How a nanobody meets a clan AA aspartic protease from Sulfolobaceae

The surface that this nanobody covers on its target, a clan AA aspartic protease from Sulfolobaceae, is a mixed one. Part of it is greasy, with aromatic rings and methionines exposed on strands and on a loop. Around that patch lie acidic residues, an arginine, and stretches of backbone that are free to form hydrogen bonds. A binder here has to cover the greasy part closely and still satisfy the polar groups around it. No one has measured binding for any of these proteins: the structures and the effects described below all come from a structure prediction model.

Target sequence: MNLDLEVEGVTVKFKIDSGFDGECLVSYDIFRSLPGEELEGPPVRLSDGNMYATMMKMVKIKFLGKEIYAICIANSFINKNLIGEKLLERLQIILDYKNLQVKDP
Starting nanobody sequence: QVQLQESGGGLVQPGGSLRLSCIASGRTSSIYAMGWFRQVPGKERTFVSGIFWDTGDTYYVNSVKGRFTISRDRAKNTVYLQMNSLKPEDTAVYYCAARLPGEGKIYWGQGTQVTVSS

Here is the predicted structure of the unmutated complex.
Amino acid sequence: MNLDLEVEGVTVKFKIDSGFDGECLVSYDIFRSLPGEELEGPPVRLSDGNMYATMMKMVKIKFLGKEIYAICIANSFINKNLIGEKLLERLQIILDYKNLQVKDP
Amino acid sequence: QVQLQESGGGLVQPGGSLRLSCIASGRTSSIYAMGWFRQVPGKERTFVSGIFWDTGDTYYVNSVKGRFTISRDRAKNTVYLQMNSLKPEDTAVYYCAARLPGEGKIYWGQGTQVTVSS
């Protein structure tokens, strides 16, 4: 299942991955283009069975007219854009609130 | 398709040094990054160091910073890992890795054993 999100003004196509324990993971090419200070991030295990040291940035995400800040991580050997359950839950709350406001027929 | 062949592993005493090499062959004209992972039996394979092929920018896991140095020779399609001040916890099978642009797949070598023991 894929989801397009605006990250720092750039639309990125993400895969939703419930096995990813984090908020946001992006390919390193996208990560290098993001503004902000590059900080040491937590290690992550991915479904390929490998552990990766990561770098991280705090990024602004726009979704349904709302801005939220999330942590995106990257490693030079990962060519994936992933949304984990921690960020998905936050996005679902925004979606539910928006549906309530459109409402109610 | 990319093939990777490591060399340079062996047995050294604590505080010693080793230099690993990895030669890439096949479709090497567009290598994006190369690097090293290591694996202890019964544990997951873990990132050690990487280098971007075009820029030469380098990255390391914290436990090896200041002790290990990754470098590349683009003409020979070879990446190196200079391992100094080796510790028993560096004992592992070291795998060379490569990534091509637009691919999610990591290409792996066969691995080379590094043993740090008195």

Residues are numbered sequentially along each chain, so the nanobody numbers do not follow a standard antibody scheme.

In the starting model, much of the contact comes from the nanobody's framework. Binder F47 packs on the target's Y52, A53, N75 and F77, and its backbone pairs with the backbone of target M51. Binder R45 also pairs with M51 through its backbone and hydrogen-bonds to target N50, while binder E44 forms a salt bridge with the target's own R45. Binder F37 packs on target Y52 and F77. In CDR1, Y32 packs on target D29 and hydrogen-bonds to it. In CDR2, F52 and Y59 both reach target Y28. In CDR3, R99 and E103 meet the loop that runs from target N75 to N79, and A97 and I106 pack on F77.

The Y59L mutation is predicted to boost affinity for the target, and it becomes the new parent sequence. Y59, in CDR2, packs on target Y28 and hydrogen-bonds to it. L59 gives up both contacts and packs on target M55 and N75 instead. A likely reason is that a greasy, flexible leucine suits the side chain of M55 well enough to repay the lost hydrogen bond.

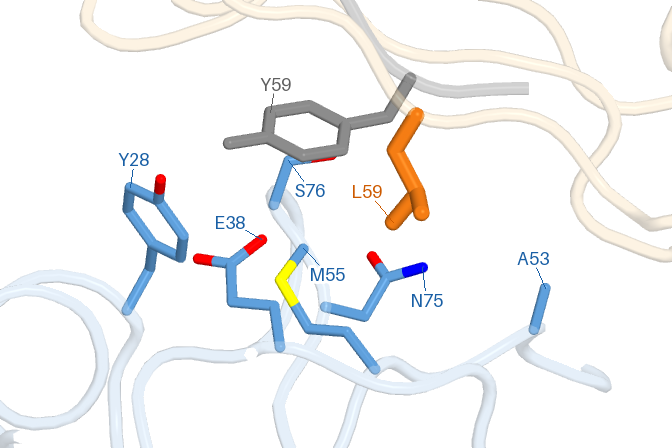
Close-up of Y59L, with the old side chain in gray, the new one in orange and target residues, including Y28, M55 and N75, in blue. Here and below, any dashes link polar atoms that lie close in one sampled model; a bond that most other predictions lack is treated as absent in the text.

With F52L and R99F together, the predicted affinity of the binder for the target falls sharply, and the parent sequence stays as it was. In the parent, F52 packs on target Y28 and S76, while R99 packs on F77 and N79 and hydrogen-bonds to the backbone of S76. The model does not settle on a placement for the mutant, so there are no new contacts to read. Losing the charged, polar end of R99 probably hurts, but this pair cannot show how much each replacement contributes.

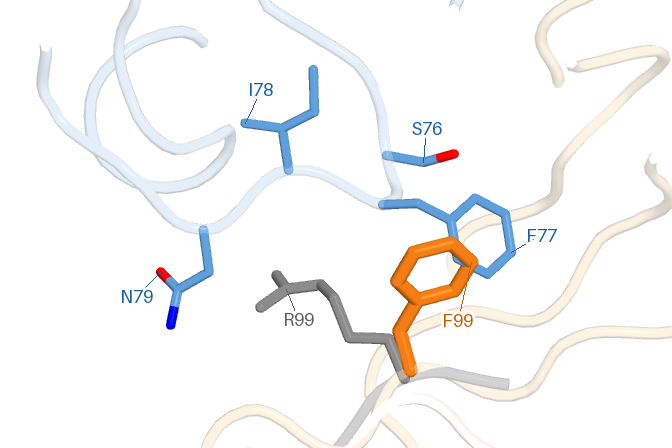
Close-up of R99F laid onto the pose of the parent sequence, with target residues S76, F77, I78 and N79.

With G104S and K105T, the binder likely ranks above the parent sequence by prediction, and both replacements are carried forward. These neighbors sit in CDR3. G104 only grazes target N79, whereas the side chain of S104 hydrogen-bonds to the backbone of N79. Position 105 has no lasting contact with the target before or after. The contacts therefore point to the serine's small hydroxyl group as the likelier source of the gain, although the two replacements were not tried apart.

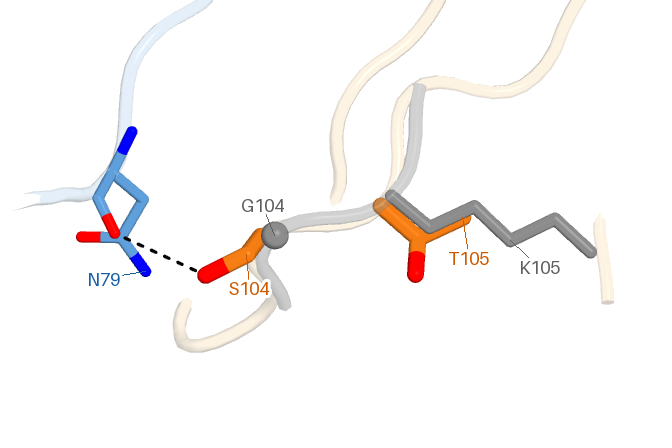
Close-up of G104S and K105T beside target N79.

The E103Y mutant should, by prediction, bind the target less avidly than the parent sequence, which is kept. E103 meets target N79 through a hydrogen bond from its backbone, not from its side chain. With Y103 that bond is gone and only a marginal contact with N79 remains. The bulkier tyrosine may shift this part of CDR3 enough to break the backbone contact.

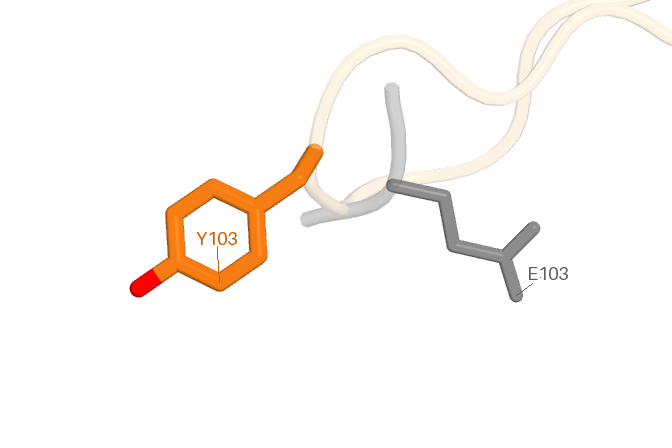
Close-up of E103Y, with the parent binder laid onto the mutant's pose and no target residue close enough to be drawn.

The Y32F and G35D mutations together are predicted to compromise affinity for the target severely, so neither is kept. Y32 packs on target D29 and hydrogen-bonds to it, and G35, also in CDR1, lies at the margin of target F77. The mutant has no reliable predicted placement. Phenylalanine keeps the ring but cannot make the hydroxyl's hydrogen bond, and aspartate brings size and charge close to a greasy residue. Either could be harmful, and this mutant does not separate them.

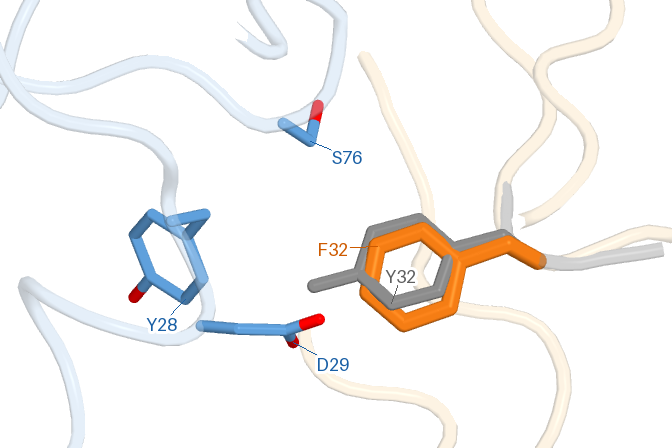
Close-up of Y32F laid onto the pose of the parent sequence, with target residues Y28, D29 and S76.

With Y32D and F52L, the predicted affinity of the binder for the target falls by a large margin, and the parent sequence stands. D32 keeps no lasting contact with the target. L52 still packs on target Y28 and adds R32, but loses S76. Contacts farther away go too: the salt bridge from binder K65 to target E40, and the hydrogen bonds that E103 and S104 make to N79. An aspartate at position 32 would face the like charge of target D29, which probably weakens this corner, though the pair leaves the share of F52L open.

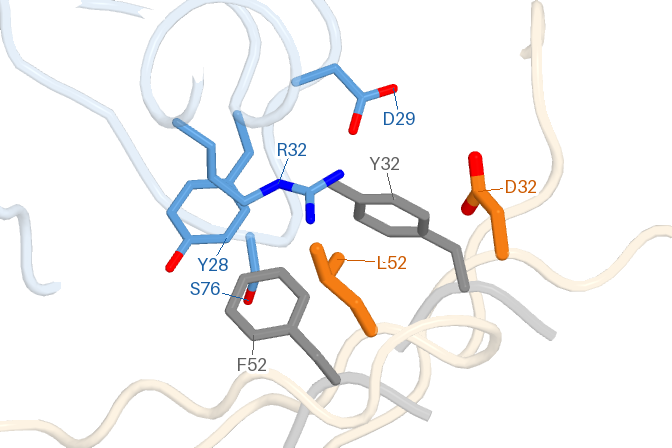
Close-up of Y32D and F52L, with target residues Y28, D29, R32 and S76.

With R99G and E103R, the binder likely ranks far below the parent sequence in the model's estimate, and the parent is retained. The first replacement removes the whole side chain that packs on target F77 and N79 and bonds to the backbone of S76. The second puts a longer, positively charged side chain where E103 makes its backbone hydrogen bond to N79. No dependable pose comes out. The loss of R99's reach is a plausible cause, but the effects of the two replacements remain entangled.

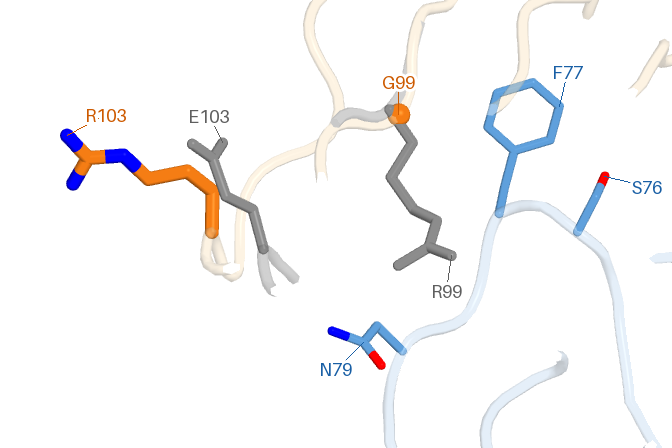
Close-up of R99G and E103R laid onto the pose of the parent sequence, with target residues S76, F77 and N79.

The mutant carrying A33M and G35W should, by prediction, bind the target much less avidly than the parent sequence, so the parent is unchanged. A33 and G35 are small CDR1 residues that come only marginally close to target F77, and A33 also to S76. Both replacements are much larger, and the model finds no trustworthy placement for the result. Crowding against the loop is the simplest inference, without saying which residue causes it.

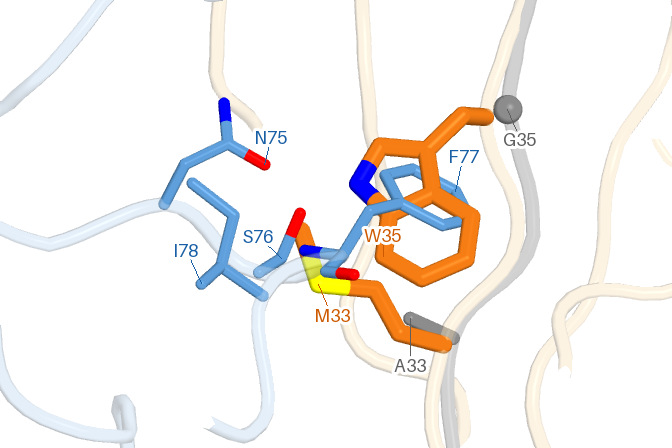
Close-up of A33M and G35W laid onto the pose of the parent sequence, with target residues N75, S76, F77 and I78.

The R99Y mutation is predicted to compromise affinity for the target severely, and R99 stays. Here the position is tested alone. Tyrosine is large and has a hydroxyl group, but it lacks arginine's positive charge, as do the phenylalanine and glycine tried earlier. The predicted complex loses its definition, so the new contacts cannot be read. The result suggests that neither bulk nor a single hydroxyl replaces the arginine next to target S76, F77 and N79.

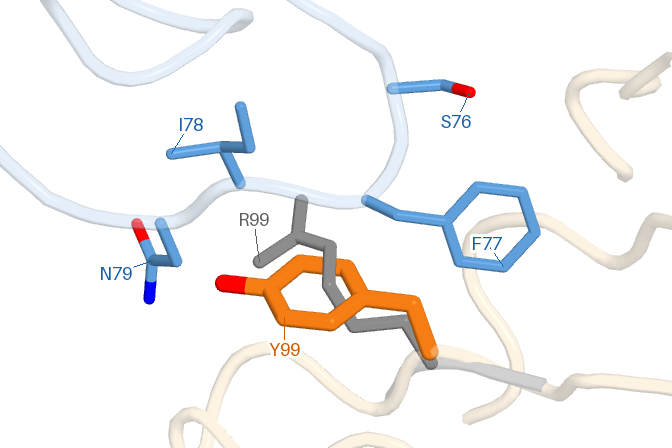
Close-up of R99Y laid onto the pose of the parent sequence, with target residues S76, F77, I78 and N79.

With G35L, the predicted affinity of the binder for the target falls steeply, and glycine remains in the parent sequence. This replacement also stands alone. Leucine is greasy, as is target F77 nearby, so poor chemical match is not an obvious explanation. Size is a better one: there is probably no room for a side chain at position 35. Again the model offers no firm pose against which to check this.

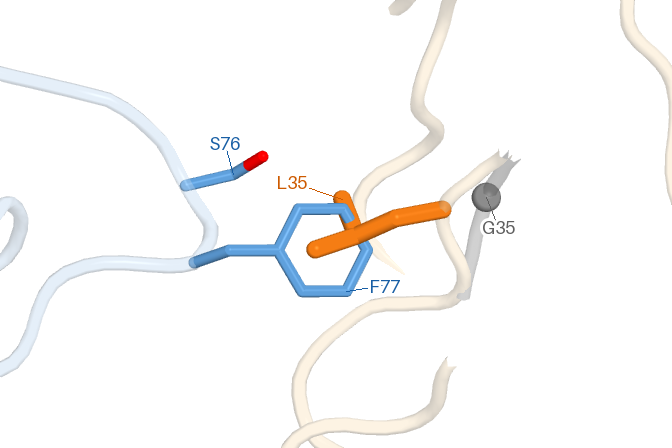
Close-up of G35L laid onto the pose of the parent sequence, with target residues S76 and F77.

With Y32D alone, the binder likely ranks far below the parent sequence by prediction, and Y32 is kept. D32 loses both the packing on target D29 and the hydrogen bond to it. The K65 salt bridge with target E40 disappears as well, along with the S104 hydrogen bond to the backbone of N79. This single replacement is enough for a large predicted loss without any change at F52. Repulsion between two acidic residues, D32 and target D29, is the likely reason.

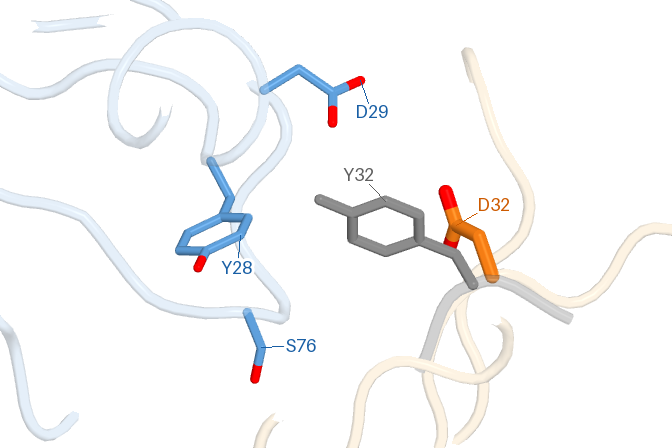
Close-up of Y32D, with target residues Y28, D29 and S76.

The G102H mutant should, by prediction, bind the target just as the parent sequence does, and it is not carried forward. G102 lies in CDR3 at the fringe of target N79, and H102 touches the same residue just as lightly. The larger, polar ring finds no substantial new partner, which fits the lack of change.

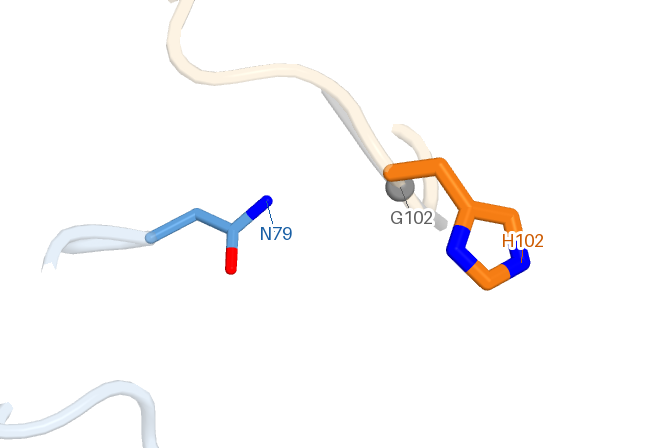
Close-up of G102H beside target N79.

The A33W and F52Y mutations together are predicted to compromise affinity for the target severely, and both are dropped. F52Y is a modest change that adds a hydroxyl to a ring packed on target Y28 and S76. A33W is drastic, placing a large aromatic side chain where an alanine only skims S76 and F77. With no clear pose, crowding at position 33 is a reasonable suspicion and no more, since the two arrive together.

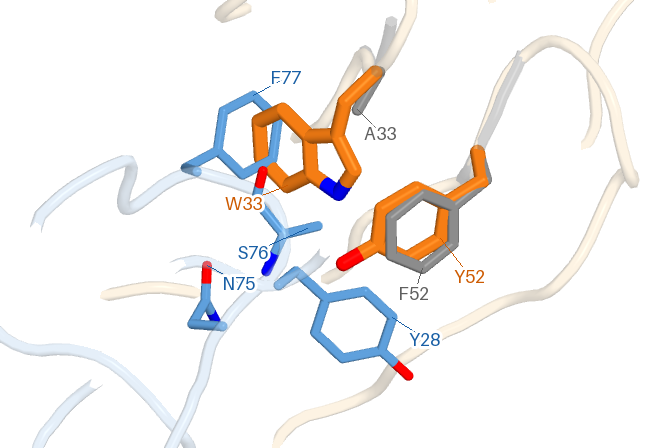
Close-up of A33W and F52Y laid onto the pose of the parent sequence, with target residues Y28, N75, S76 and F77.

With G50A and F52H, the predicted affinity of the binder for the target rises, and the mutant becomes the new parent sequence. G50 in CDR2 has only marginal contact with target S76 and F77, while A50 packs on F77. H52 keeps the packing on Y28 but gives up S76. Nearby, binder F37 now packs on target N50. The added methyl group of alanine probably helps cover F77, but the gain belongs to the pair, because neither replacement was tried alone.

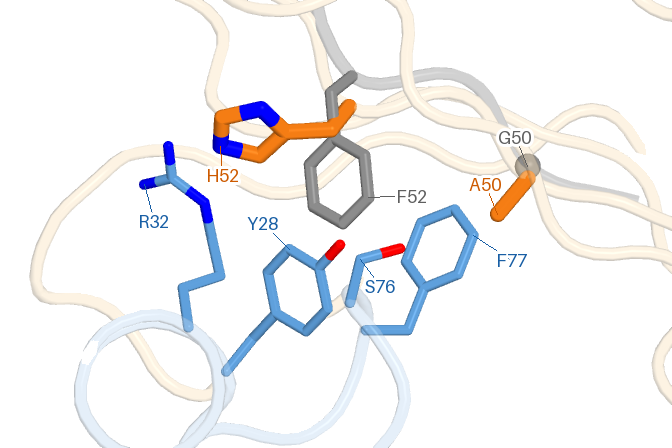
Close-up of G50A and F52H, with target residues Y28, R32, S76 and F77.

With H52Y and P101S, the binder likely ranks below the parent sequence by prediction, and the parent is kept. H52 packs on target Y28, but in this mutant Y52 holds no lasting contact. Position 101, in CDR3, has none before or after. The lost packing on Y28 may account for the decline, though the influence of P101S cannot be ruled out.

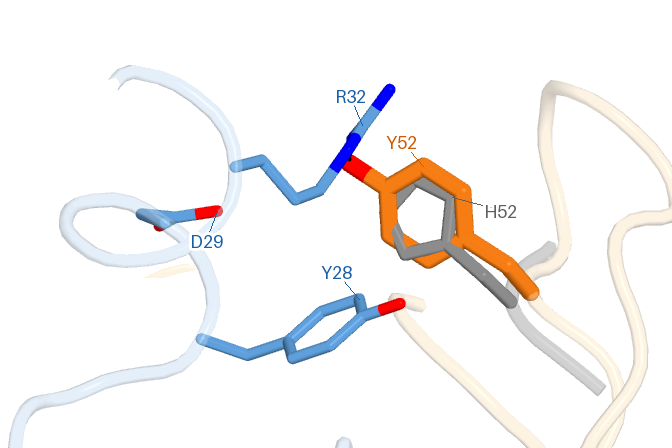
Close-up of H52Y, with target residues Y28, D29 and R32.

The H52Y mutant, now without the change at position 101, should by prediction bind the target far less avidly than the parent sequence, which again stands. Yet Y52 appears to gain: it packs on target Y28 and R32 and hydrogen-bonds to R32. Binder E44 also packs on target R45, while F37 loses its packing on N50. That one loss hardly seems enough to explain so large a drop, and the contacts leave the result unexplained.

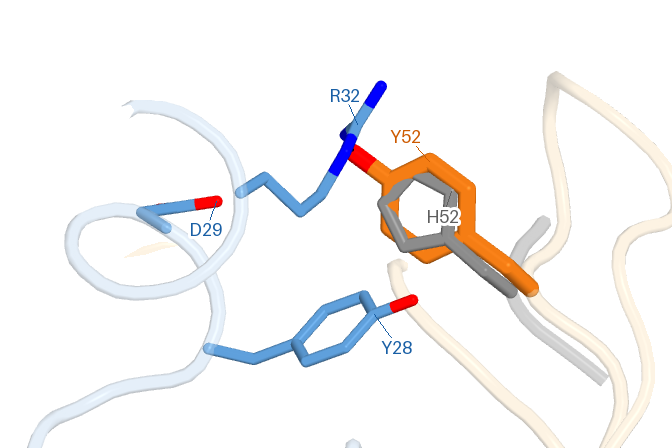
Close-up of H52Y as a single replacement, with target residues Y28, D29 and R32.

The A33Y and I106K mutations together are predicted to compromise affinity for the target severely, and neither is carried forward. I106, in CDR3, packs on target Y52 and F77, while A33 lies close to S76 and F77. Lysine would put a positive charge among aromatic rings that isoleucine covers with a greasy surface, a probable penalty. Tyrosine at position 33 adds bulk at the same time, and the uncertain pose does not allow the two to be weighed separately.

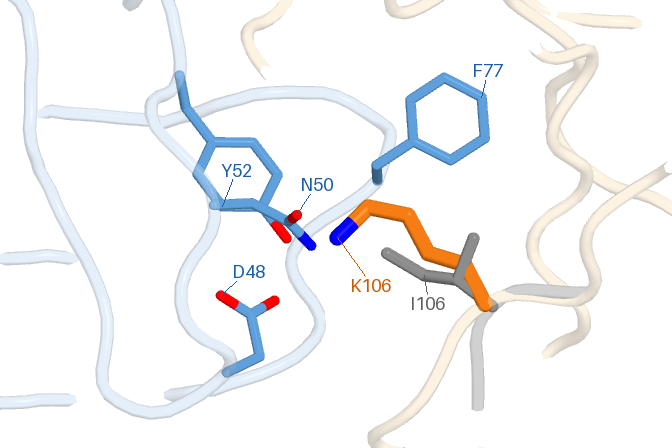
Close-up of I106K laid onto the pose of the parent sequence, with target residues D48, N50, Y52 and F77.

With G35N and A98S, the predicted affinity of the binder for the target falls heavily, and the parent sequence is unchanged. Both original residues lie at the edge of target F77. A98S is a small change that adds a hydroxyl, whereas G35N puts a polar side chain where there was none. Since G35L alone is also predicted to be very damaging, lack of space at position 35 is a sensible inference, although A98S is not cleared. No settled pose is available to decide it.

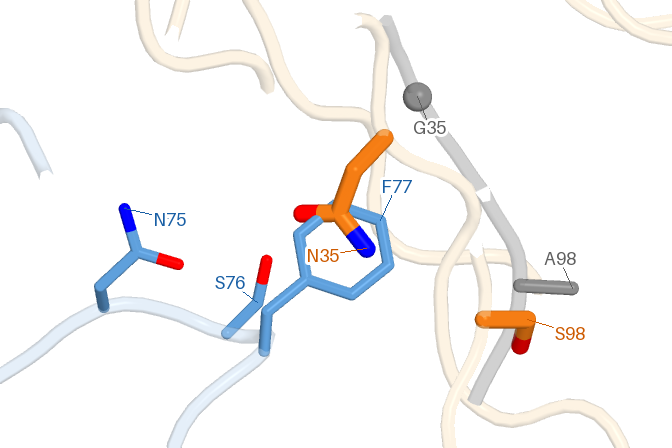
Close-up of G35N and A98S laid onto the pose of the parent sequence, with target residues N75, S76 and F77.

The best design overall is therefore the parent sequence that carries Y59L, G104S, K105T, G50A and F52H. It is predicted to bind far better than the starting nanobody, and the model is confident of its interface.

Final nanobody sequence: QVQLQESGGGLVQPGGSLRLSCIASGRTSSIYAMGWFRQVPGKERTFVSAIHWDTGDTLYVNSVKGRFTISRDRAKNTVYLQMNSLKPEDTAVYYCAARLPGESTIYWGQGTQVTVSS

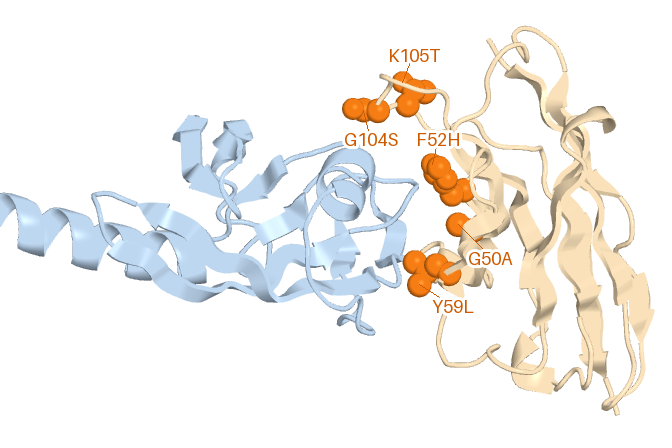
The whole final complex, with the target in pale blue, the binder in pale orange, and the side chains that differ from the start shown as orange spheres.

What this target wants, as far as the predictions go, is a closely fitted greasy center with well-placed polar contacts around it. The framework supplies much of that center. Binder F37 and F47 cover target Y52 and F77, and the backbones of R45 and F47 pair with target M51. Binder E44 matches the charge of target R45, and K65 that of E40. None of these framework positions was varied, so their importance is read from the contacts alone.

In CDR1, the predictions favor tyrosine at position 32, where it meets target D29. Aspartate is strongly disfavored there, and phenylalanine did poorly only in company with G35D. Position 35 is best left as glycine: leucine alone is predicted to be very harmful, and every mutant with a larger residue there fares badly. Alanine at position 33 is the cautious choice, since methionine, tryptophan and tyrosine all appear in poor mutants, though never alone.

In CDR2, leucine at position 59 suits target M55. Alanine at 50 with histidine at 52 is favored as a pair, facing F77 and Y28. Once that pair is in place, returning an aromatic ring to position 52 as tyrosine is disfavored, even when it makes more contacts.

In CDR3, arginine is favored at position 99. Its packing on target F77 and N79 persists in the final model, although its hydrogen bond to S76 is no longer listed there. A greasy residue at 106 fits the aromatic surface of Y52 and F77, while the evidence against lysine is tied to A33Y. Glutamate at 103 is better kept than replaced by tyrosine, because its backbone contact with N79 is easily lost. Serine at 104 offers that same asparagine a second hydrogen bond, and position 102 appears tolerant, at least of histidine.

The broader caution is to avoid bulk where the binder's small residues lie against F77, and to avoid negative charge facing D29. Counting contacts is not enough either, as the single H52Y replacement shows.